# Mutating a minibinder against ribosomal protein uL18

The target is archaeal uL18, a protein of the large ribosomal subunit. Its binding site is built mostly from helices and loops, and combines a hydrophobic patch with many positively charged side chains.

Target sequence: MTEVLQRVKPRRRRQGYTDYRKRLKLVKSGLERLVIRRGSRRIVVQIVKSKAGGDETLVTVGSEVLRKYGWRASLKSVPAAYLTGLLAGKKALEKGVEKAIVDIGVYRSVKGSRLYAVVKGALDAGLEIPVSEEVLPDDDRIHGKHISDYVAAIGDSPVGFQFIASDKEYLRKLGEEVERIKREILGGGEDE

The starting design, a helical minibinder of 63 residues: SREEAEREAQEYEEQVFRLLDETYSPEFAEEAKEDILGHLPEDPEDRIDIFENLITALEEQKQ

Folding the sequences together gives this model.
């Protein structure tokens, strides 16, 4: 967000004009776009090729697909966003897309940790995306350490045991699940 | 921004508390709220992720 235009003004109007010019430039470049959408219960990641006559969607991955990999945690948190981006990046490469640019649309940086988790996932799959390393979540956040540490801290209290008991052990080991699913997405079987 | 993240975290906190009030007795719900508040991190982005997972777990228990 280094080009956020200096200071607070009638933000919608100024940003619309400035972002409008940058957005038009991006669309006219012909580069594929990594589009991130937040739904009420999931995250959707798309790879879109911008054309003069409209957009062609090449990849669509919703975070609910992670359930098929055995994911039992939130579909909207940072770890889920990372894995969804990873899968989308892999599918983009399978379709011959090597490079994409991030398109946040009207979503602002206020929710950017999940946004940038998607980007980090796509980068880890091998997709080239121009982005500063400083905005990407660190490994601890990707592995959900903030979540698993919290679950460990509420530990054996009656509340922690009773209302999250079936998910408690899963959430305490969330980083292991992230790595397992990452390997399944990237490996798809034997390493060869 | 930090302010927008704090507002979002508060909205999720309120949702968690509503789910607790809807799911449990008043005595248990109040104890749960104290436990939840007592261990939250200072970073609102981390709180949001924690609340997302609590909501997921609570909603699955209501089913």
């Amino acid at each position: 967000m280094t080009e956020v235009l200096q200071r607070v003004k009638p933000r919608r109007r100024r940003q619309g004009y400035t972002d409008y010019r940058k957005r038009l430039k991006l669309v006219k470049s012909g580069l594929e776009r990594l589009v991130i959408r937040r739904g009420s219960r999931r995250i959707v990641v798309q790879i879109v090729k911008s054309k003069a006559g409209g957009d062609e969607t090449l990849v669509t991955v919703g975070s609910e697909v992670l359930r098929k990999y055995g994911w039992r945690a939130s579909l909207k948190s940072v770890p889920a966003a990372y894995l969804t981006g990873l899968l989308a990046g892999k599918k983009a490469l399978e379709k011959g897309v090597e490079k994409a640019i991030v398109d946040i649309g009207v979503y602002r940086s206020v929710k950017g940790s999940r946004l940038y988790a998607v980007v980090k996932g796509a980068l880890d799959a091998g997709l080239e995306i121009p982005v500063s390393e400083e905005v990407l979540p660190d490994d601890d956040r990707i592995h959900g350490k903030h979540i698993s540490d919290y679950v460990a801290a509420i530990g054996d209290s009656p509340v922690g045991f009773q209302f999250i008991a079936s998910d408690k052990e899963y959430l305490r080991k969330l980083g292991e699940e992230v790595e397992r699913i990452k390997r399944e997405i990237l490996g798809g079987g034997e390493d060869e | 921004s930090r302010e927008e993240a704090e507002r979002e975290a508060q909205e999720y906190e309120e949702q968690v508390f509503r789910l607790l009030d809807e799911t449990y007795s008043p005595e248990f719900a109040e104890e749960a709220k104290e436990d939840i508040l007592g261990h939250l991190p200072e970073d609102p982005e981390d709180r949001i992720d924690i609340f997302e997972n609590l909501i997921t777990a609570l909603e699955e228990q209501k089913q």

Each variant is compared with the incumbent, the best design so far. All structures and outcomes here come from computer predictions of the interface, with nothing measured.

## I50M

Ile50, in the binder's third helix, rests against the target's Tyr150. How does methionine fare there?

Prediction: The variant ranks lower. Met50 still meets Tyr150, but binder Ala32 loses touch with target Val159. The branched, less flexible isoleucine may fit better.

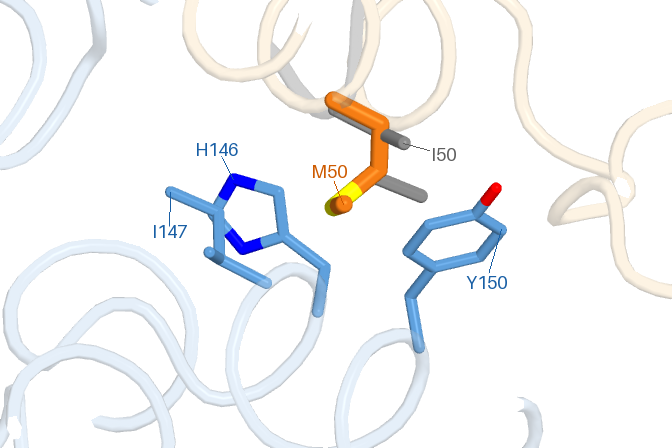
I50M beside target Ile147 and Tyr150, with the old side chain gray, the new one orange and target residues blue. Dashes in these pictures mark polar contacts in a single prediction; some don't hold up in repeat predictions, and the text doesn't count them.

## D49F

Binder Asp49, in helix 3, nestles among target Ser77, Val78, His146 and Ile147, hydrogen bonding to His146 and the Val78 backbone. What does phenylalanine do here?

Prediction: D49F is predicted to bind far worse, and the binder cannot be placed reliably. A bulky ring cannot make those hydrogen bonds and probably crowds the site.

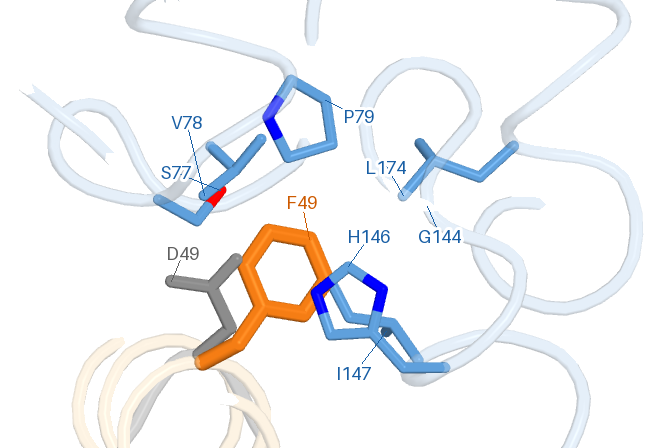
D49F laid onto the incumbent's pose, near target Ser77, Val78, His146 and Ile147.

## E8R

In helix 1, binder Glu8 forms salt bridges with target Arg38 and Arg114 and touches Lys111. What follows from reversing its charge?

Prediction: The mutation is computed to be neutral. Arg8 gives up the bridges and sits near the similarly charged Arg114, so those pairings may contribute little overall.

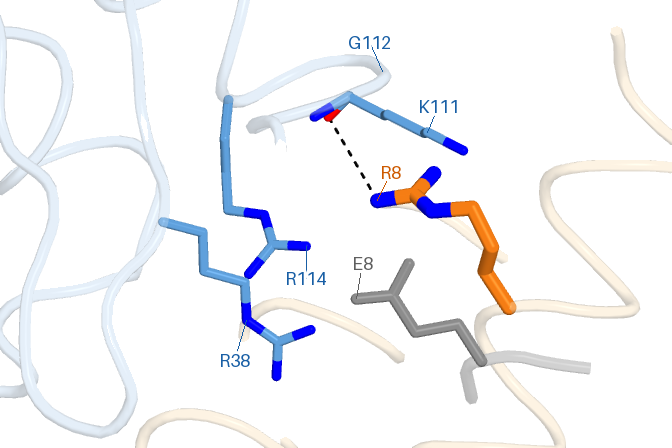
E8R with target Arg38, Lys111 and Arg114.

## D49T and E60D

Threonine replaces the binder's hydrogen-bonding Asp49, while aspartate replaces Glu60, a helix 3 residue with no steady target partner. How does the pair do?

Prediction: It ranks far lower, with no dependable binding arrangement. Given D49F, losing Asp49 is the likelier cause, though this variant cannot separate the two mutations.

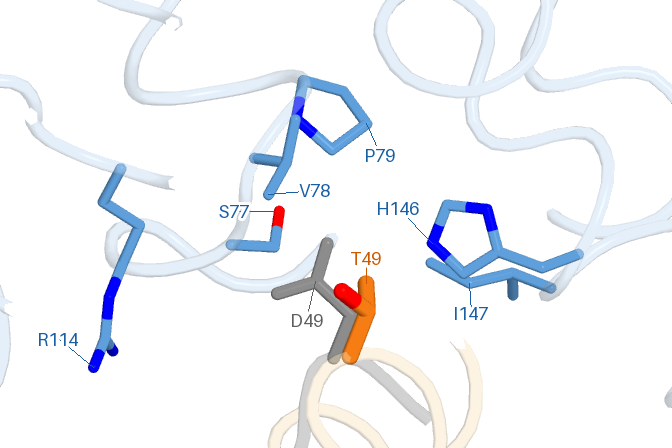
D49T among target Ser77, Val78, His146 and Ile147.

## E52P

Binder Glu52, in helix 3, makes salt bridges to target Lys76 and Arg114. What happens with proline?

Prediction: The ranking hardly moves. Pro52 only grazes target Ser74. Elsewhere, binder Tyr12 gains a hydrogen bond to Lys76, while binder Asp43 loses its bridge to target Arg141. Such shifts may cancel out, even though proline usually strains a helix.

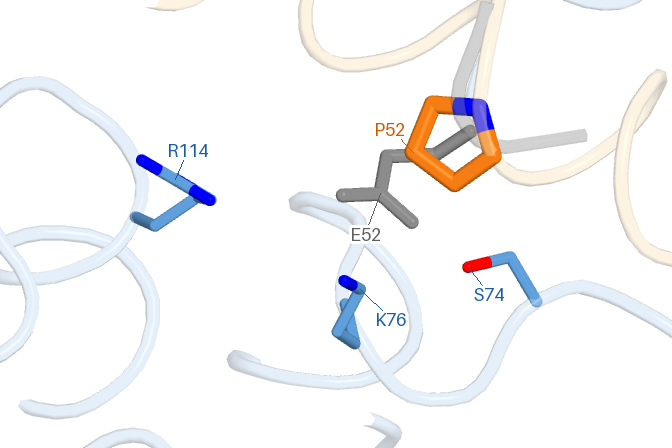
E52P near target Ser74, Lys76 and Arg114.

## L40V

Leu40, in the loop between binder helices 2 and 3, leans on target Tyr150. What does the shorter valine change?

Prediction: L40V is predicted to be neutral. Val40 still reaches Tyr150, which may suffice here, and binder Glu31 picks up a contact with target Val159. The starting design remains the incumbent.

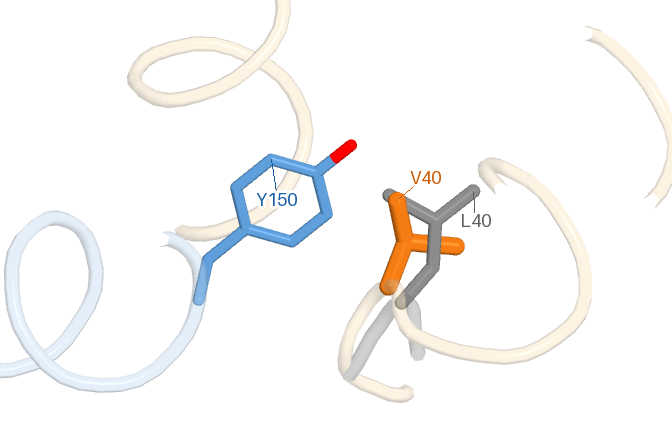
L40V next to target Tyr150.

## E60R

Binder Glu60, near the end of helix 3, has no lasting contact with the target. What is the effect of arginine?

Prediction: E60R is predicted to boost binding greatly, and this variant becomes the incumbent. Arg60 forms a salt bridge with target Asp167 and a hydrogen bond to the backbone of target Arg72. These apparently outweigh the nearby positive charges of target Arg67 and Arg72.

Other contacts shift too. Binder Asp35 bonds to the target's Gly160 backbone, binder Ile36 meets target Phe161, and binder Glu52 trades its bridge with target Arg114 for a hydrogen bond to Ser74.

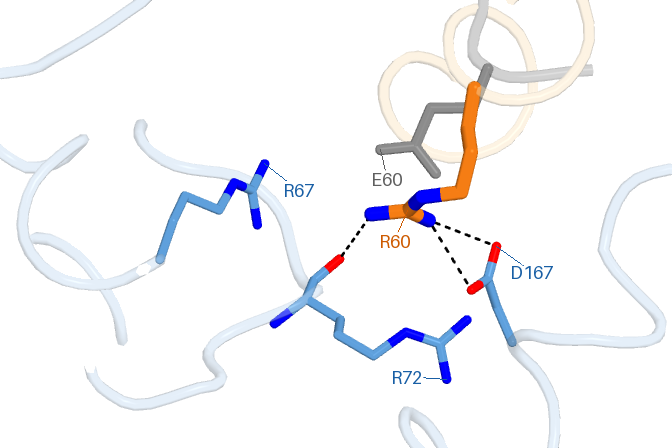
E60R with target Arg67, Arg72 and Asp167.

## L54R

Binder Leu54, in helix 3, lies against target Phe163. How does arginine fare in its place?

Prediction: It is computed to be strongly unfavorable. Arg54 keeps the Phe163 contact and hydrogen bonds to target Tyr150, but binder Asp35 and Ile36 each lose a hydrogen bond to the target. A charge in this hydrophobic patch is probably costly and may unsettle helix 2.

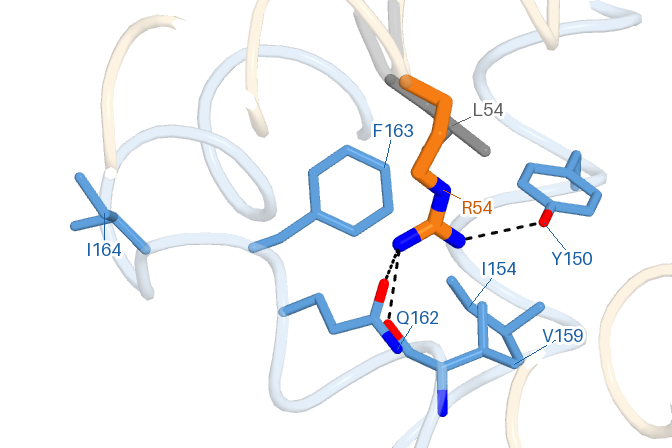
L54R among target Tyr150, Ile154 and Phe163.

## L40V on the E60R background

Binder Leu40 still contacts target Tyr150. What does valine do now that Arg60 is present?

Prediction: This time the variant is predicted to bind worse. Val40 retains Tyr150, but binder Ile36 parts from target Phe161. The shifted interface may be less forgiving of a short side chain, so a neutral result need not transfer between designs.

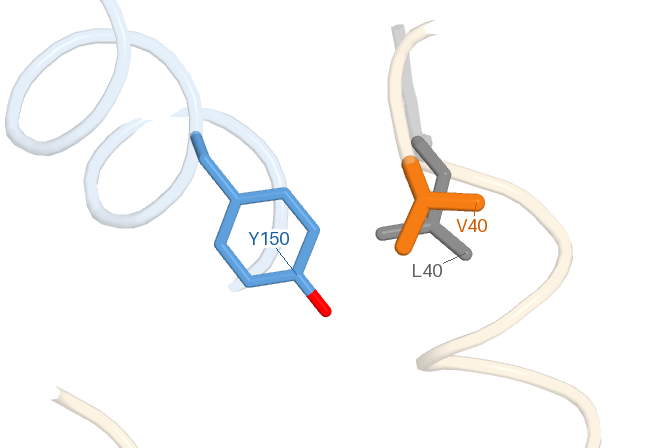
L40V in the E60R design, beside target Tyr150.

## I50E and E59Q

In binder helix 3, Ile50 touches target Tyr150, and Glu59 pairs with target Arg41. What if they become glutamate and glutamine?

Prediction: Together they are predicted to be highly deleterious, leaving no trustworthy model of the complex. Placing a charge against Tyr150, losing the Arg41 salt bridge, or both could be responsible.

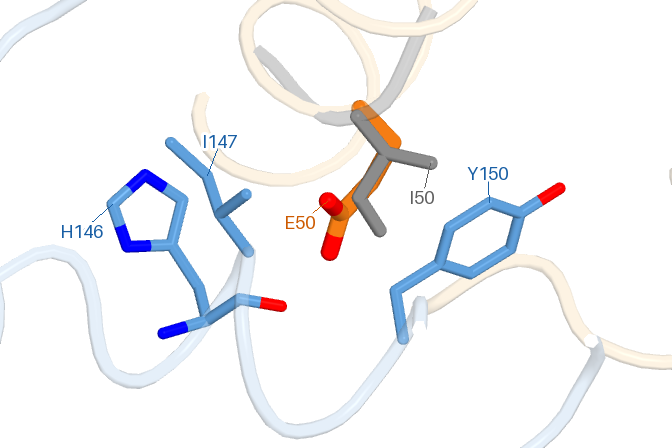
I50E near target His146, Ile147 and Tyr150.

## D35V

Binder Asp35, in helix 2, sits against target Gly160 and Phe161 and hydrogen bonds to the Gly160 backbone. How does valine compare?

Prediction: The two rank about equally. Val35 instead contacts target Ile154 and Ser157, and binder Ala32 reaches target Phe163. The new packing plausibly offsets the lost hydrogen bond.

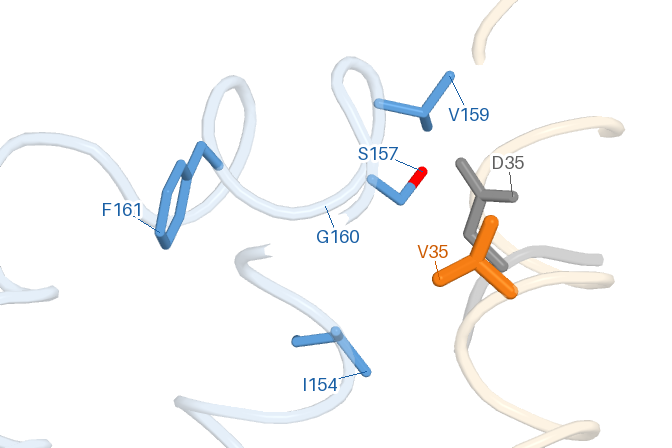
D35V with target Ile154, Ser157, Gly160 and Phe161.

## E45Q and R60H

Binder Glu45, early in helix 3, just brushes target Ser113 and Arg141, while binder Arg60 engages target Asp167 and Arg72. What do glutamine and histidine bring?

Prediction: Computed binding is essentially unchanged. Gln45 stays at the margin, His60 hydrogen bonds to Asp167, and binder Gln61 gains a hydrogen bond to target Ser166. This suggests that position 60 benefits from partnering Asp167, whether or not through arginine.

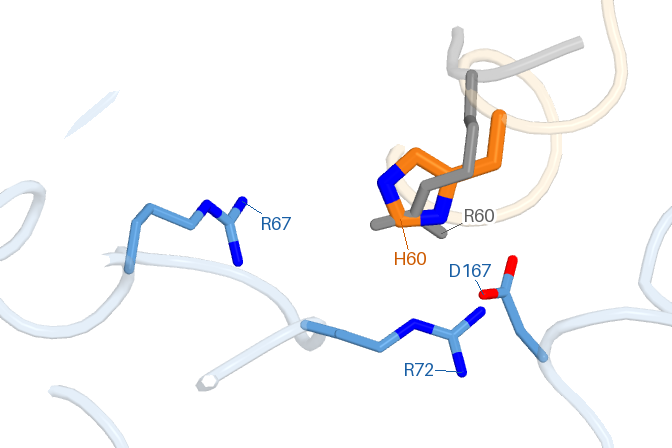
R60H beside target Arg67, Arg72 and Asp167.

## E45N

The incumbent retains Glu45, with its glancing contacts to target Ser113 and Arg141. What about the shorter, uncharged asparagine?

Prediction: The variant ranks level with the incumbent. Asn45 only skims Ser113, so there is probably little to gain or lose in this swap.

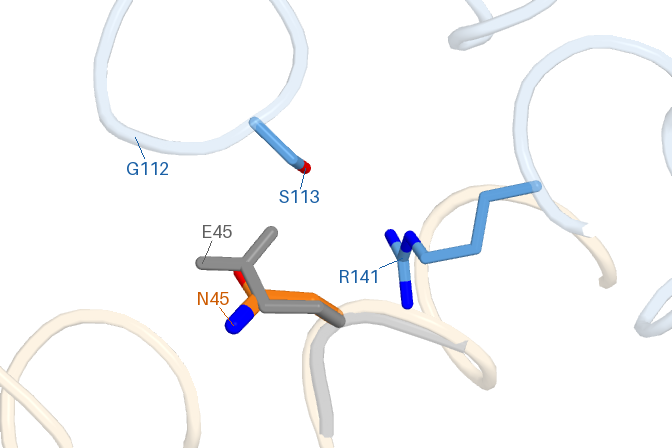
E45N near target Gly112, Ser113 and Arg141.

## D49T

Binder Asp49 hydrogen bonds to target His146 and the Val78 backbone. What does threonine do as the sole change to the incumbent?

Prediction: D49T is predicted to diminish binding sharply. Thr49 makes only faint contact with target Ser77, Val78 and Pro79, and both hydrogen bonds disappear. With phenylalanine also disfavored, the site seems to need aspartate's particular shape and carboxylate group.

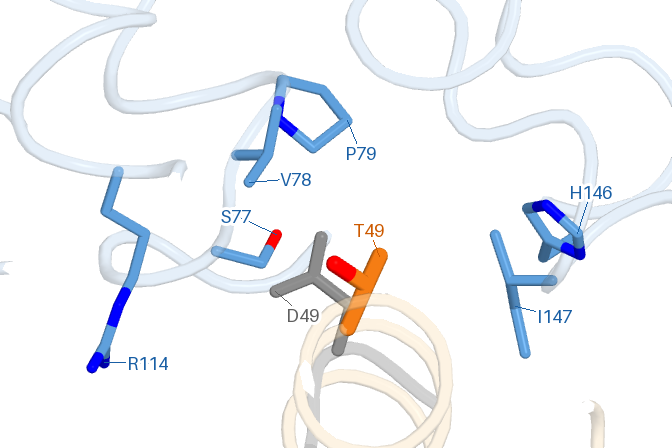
D49T in the E60R design, with target Ser77, Val78, Pro79 and His146.

## D35L and E52L

Binder Asp35 bonds to the target's Gly160 backbone, and binder Glu52 has a salt bridge to target Lys76 and a hydrogen bond to Ser74. What happens when both become leucine?

Prediction: The pair is predicted to be beneficial and is carried forward. Leu35 settles against target Ile154 and Val159, and Leu52 against target Lys76 and Ser77. Target Phe163 gains binder Phe28 and Ala32 as neighbors, though it loses Leu54. Added hydrophobic packing is a likely explanation, but neither leucine is tested alone.

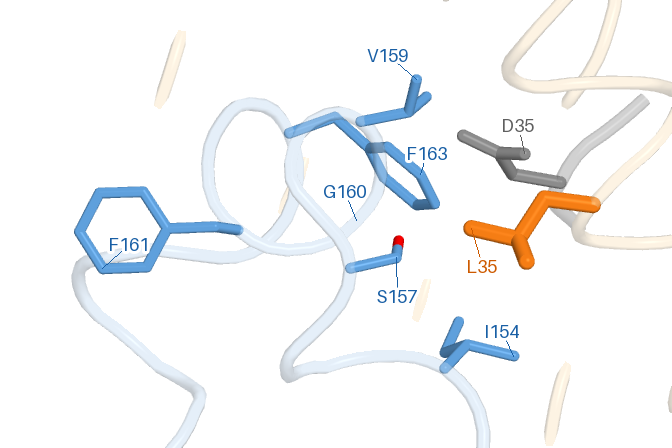
D35L among target Ile154, Val159 and Phe163.

## What uL18 wants from a binder

The best design overall carries D35L, E52L and E60R. It ranks far higher than the start, and its interface is predicted with confidence.

Final sequence: SREEAEREAQEYEEQVFRLLDETYSPEFAEEAKELILGHLPEDPEDRIDIFLNLITALERQKQ

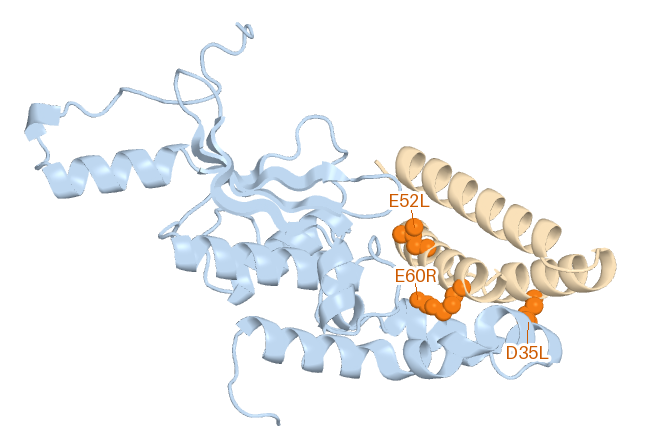
The final complex, with the target pale blue, the binder pale orange, and D35L, E52L and E60R as orange spheres.

The predictions favor two polar anchors on binder helix 3. One is aspartate at position 49, hydrogen bonded to target His146 and the Val78 backbone. The other is a partner for target Asp167 at position 60: arginine, or perhaps histidine, which is tested only alongside E45Q.

They also favor nonpolar side chains over the target's Tyr150, Ile154, Val159 and Phe163. That means keeping binder Leu40, Ile50 and Leu54, and adding Leu35 together with Leu52, which lies against target Lys76 and Ser77. Binder positions 8 and 45 tolerate the substitutions tried.

The changes to avoid, on these predictions, are replacing Asp49, bringing charge into the hydrophobic patch, swapping Ile50 for methionine, and shortening Leu40 once Arg60 is present. Although the site is rich in positive charge, an acidic binder residue is not automatically favored, and its immediate partners appear to matter more.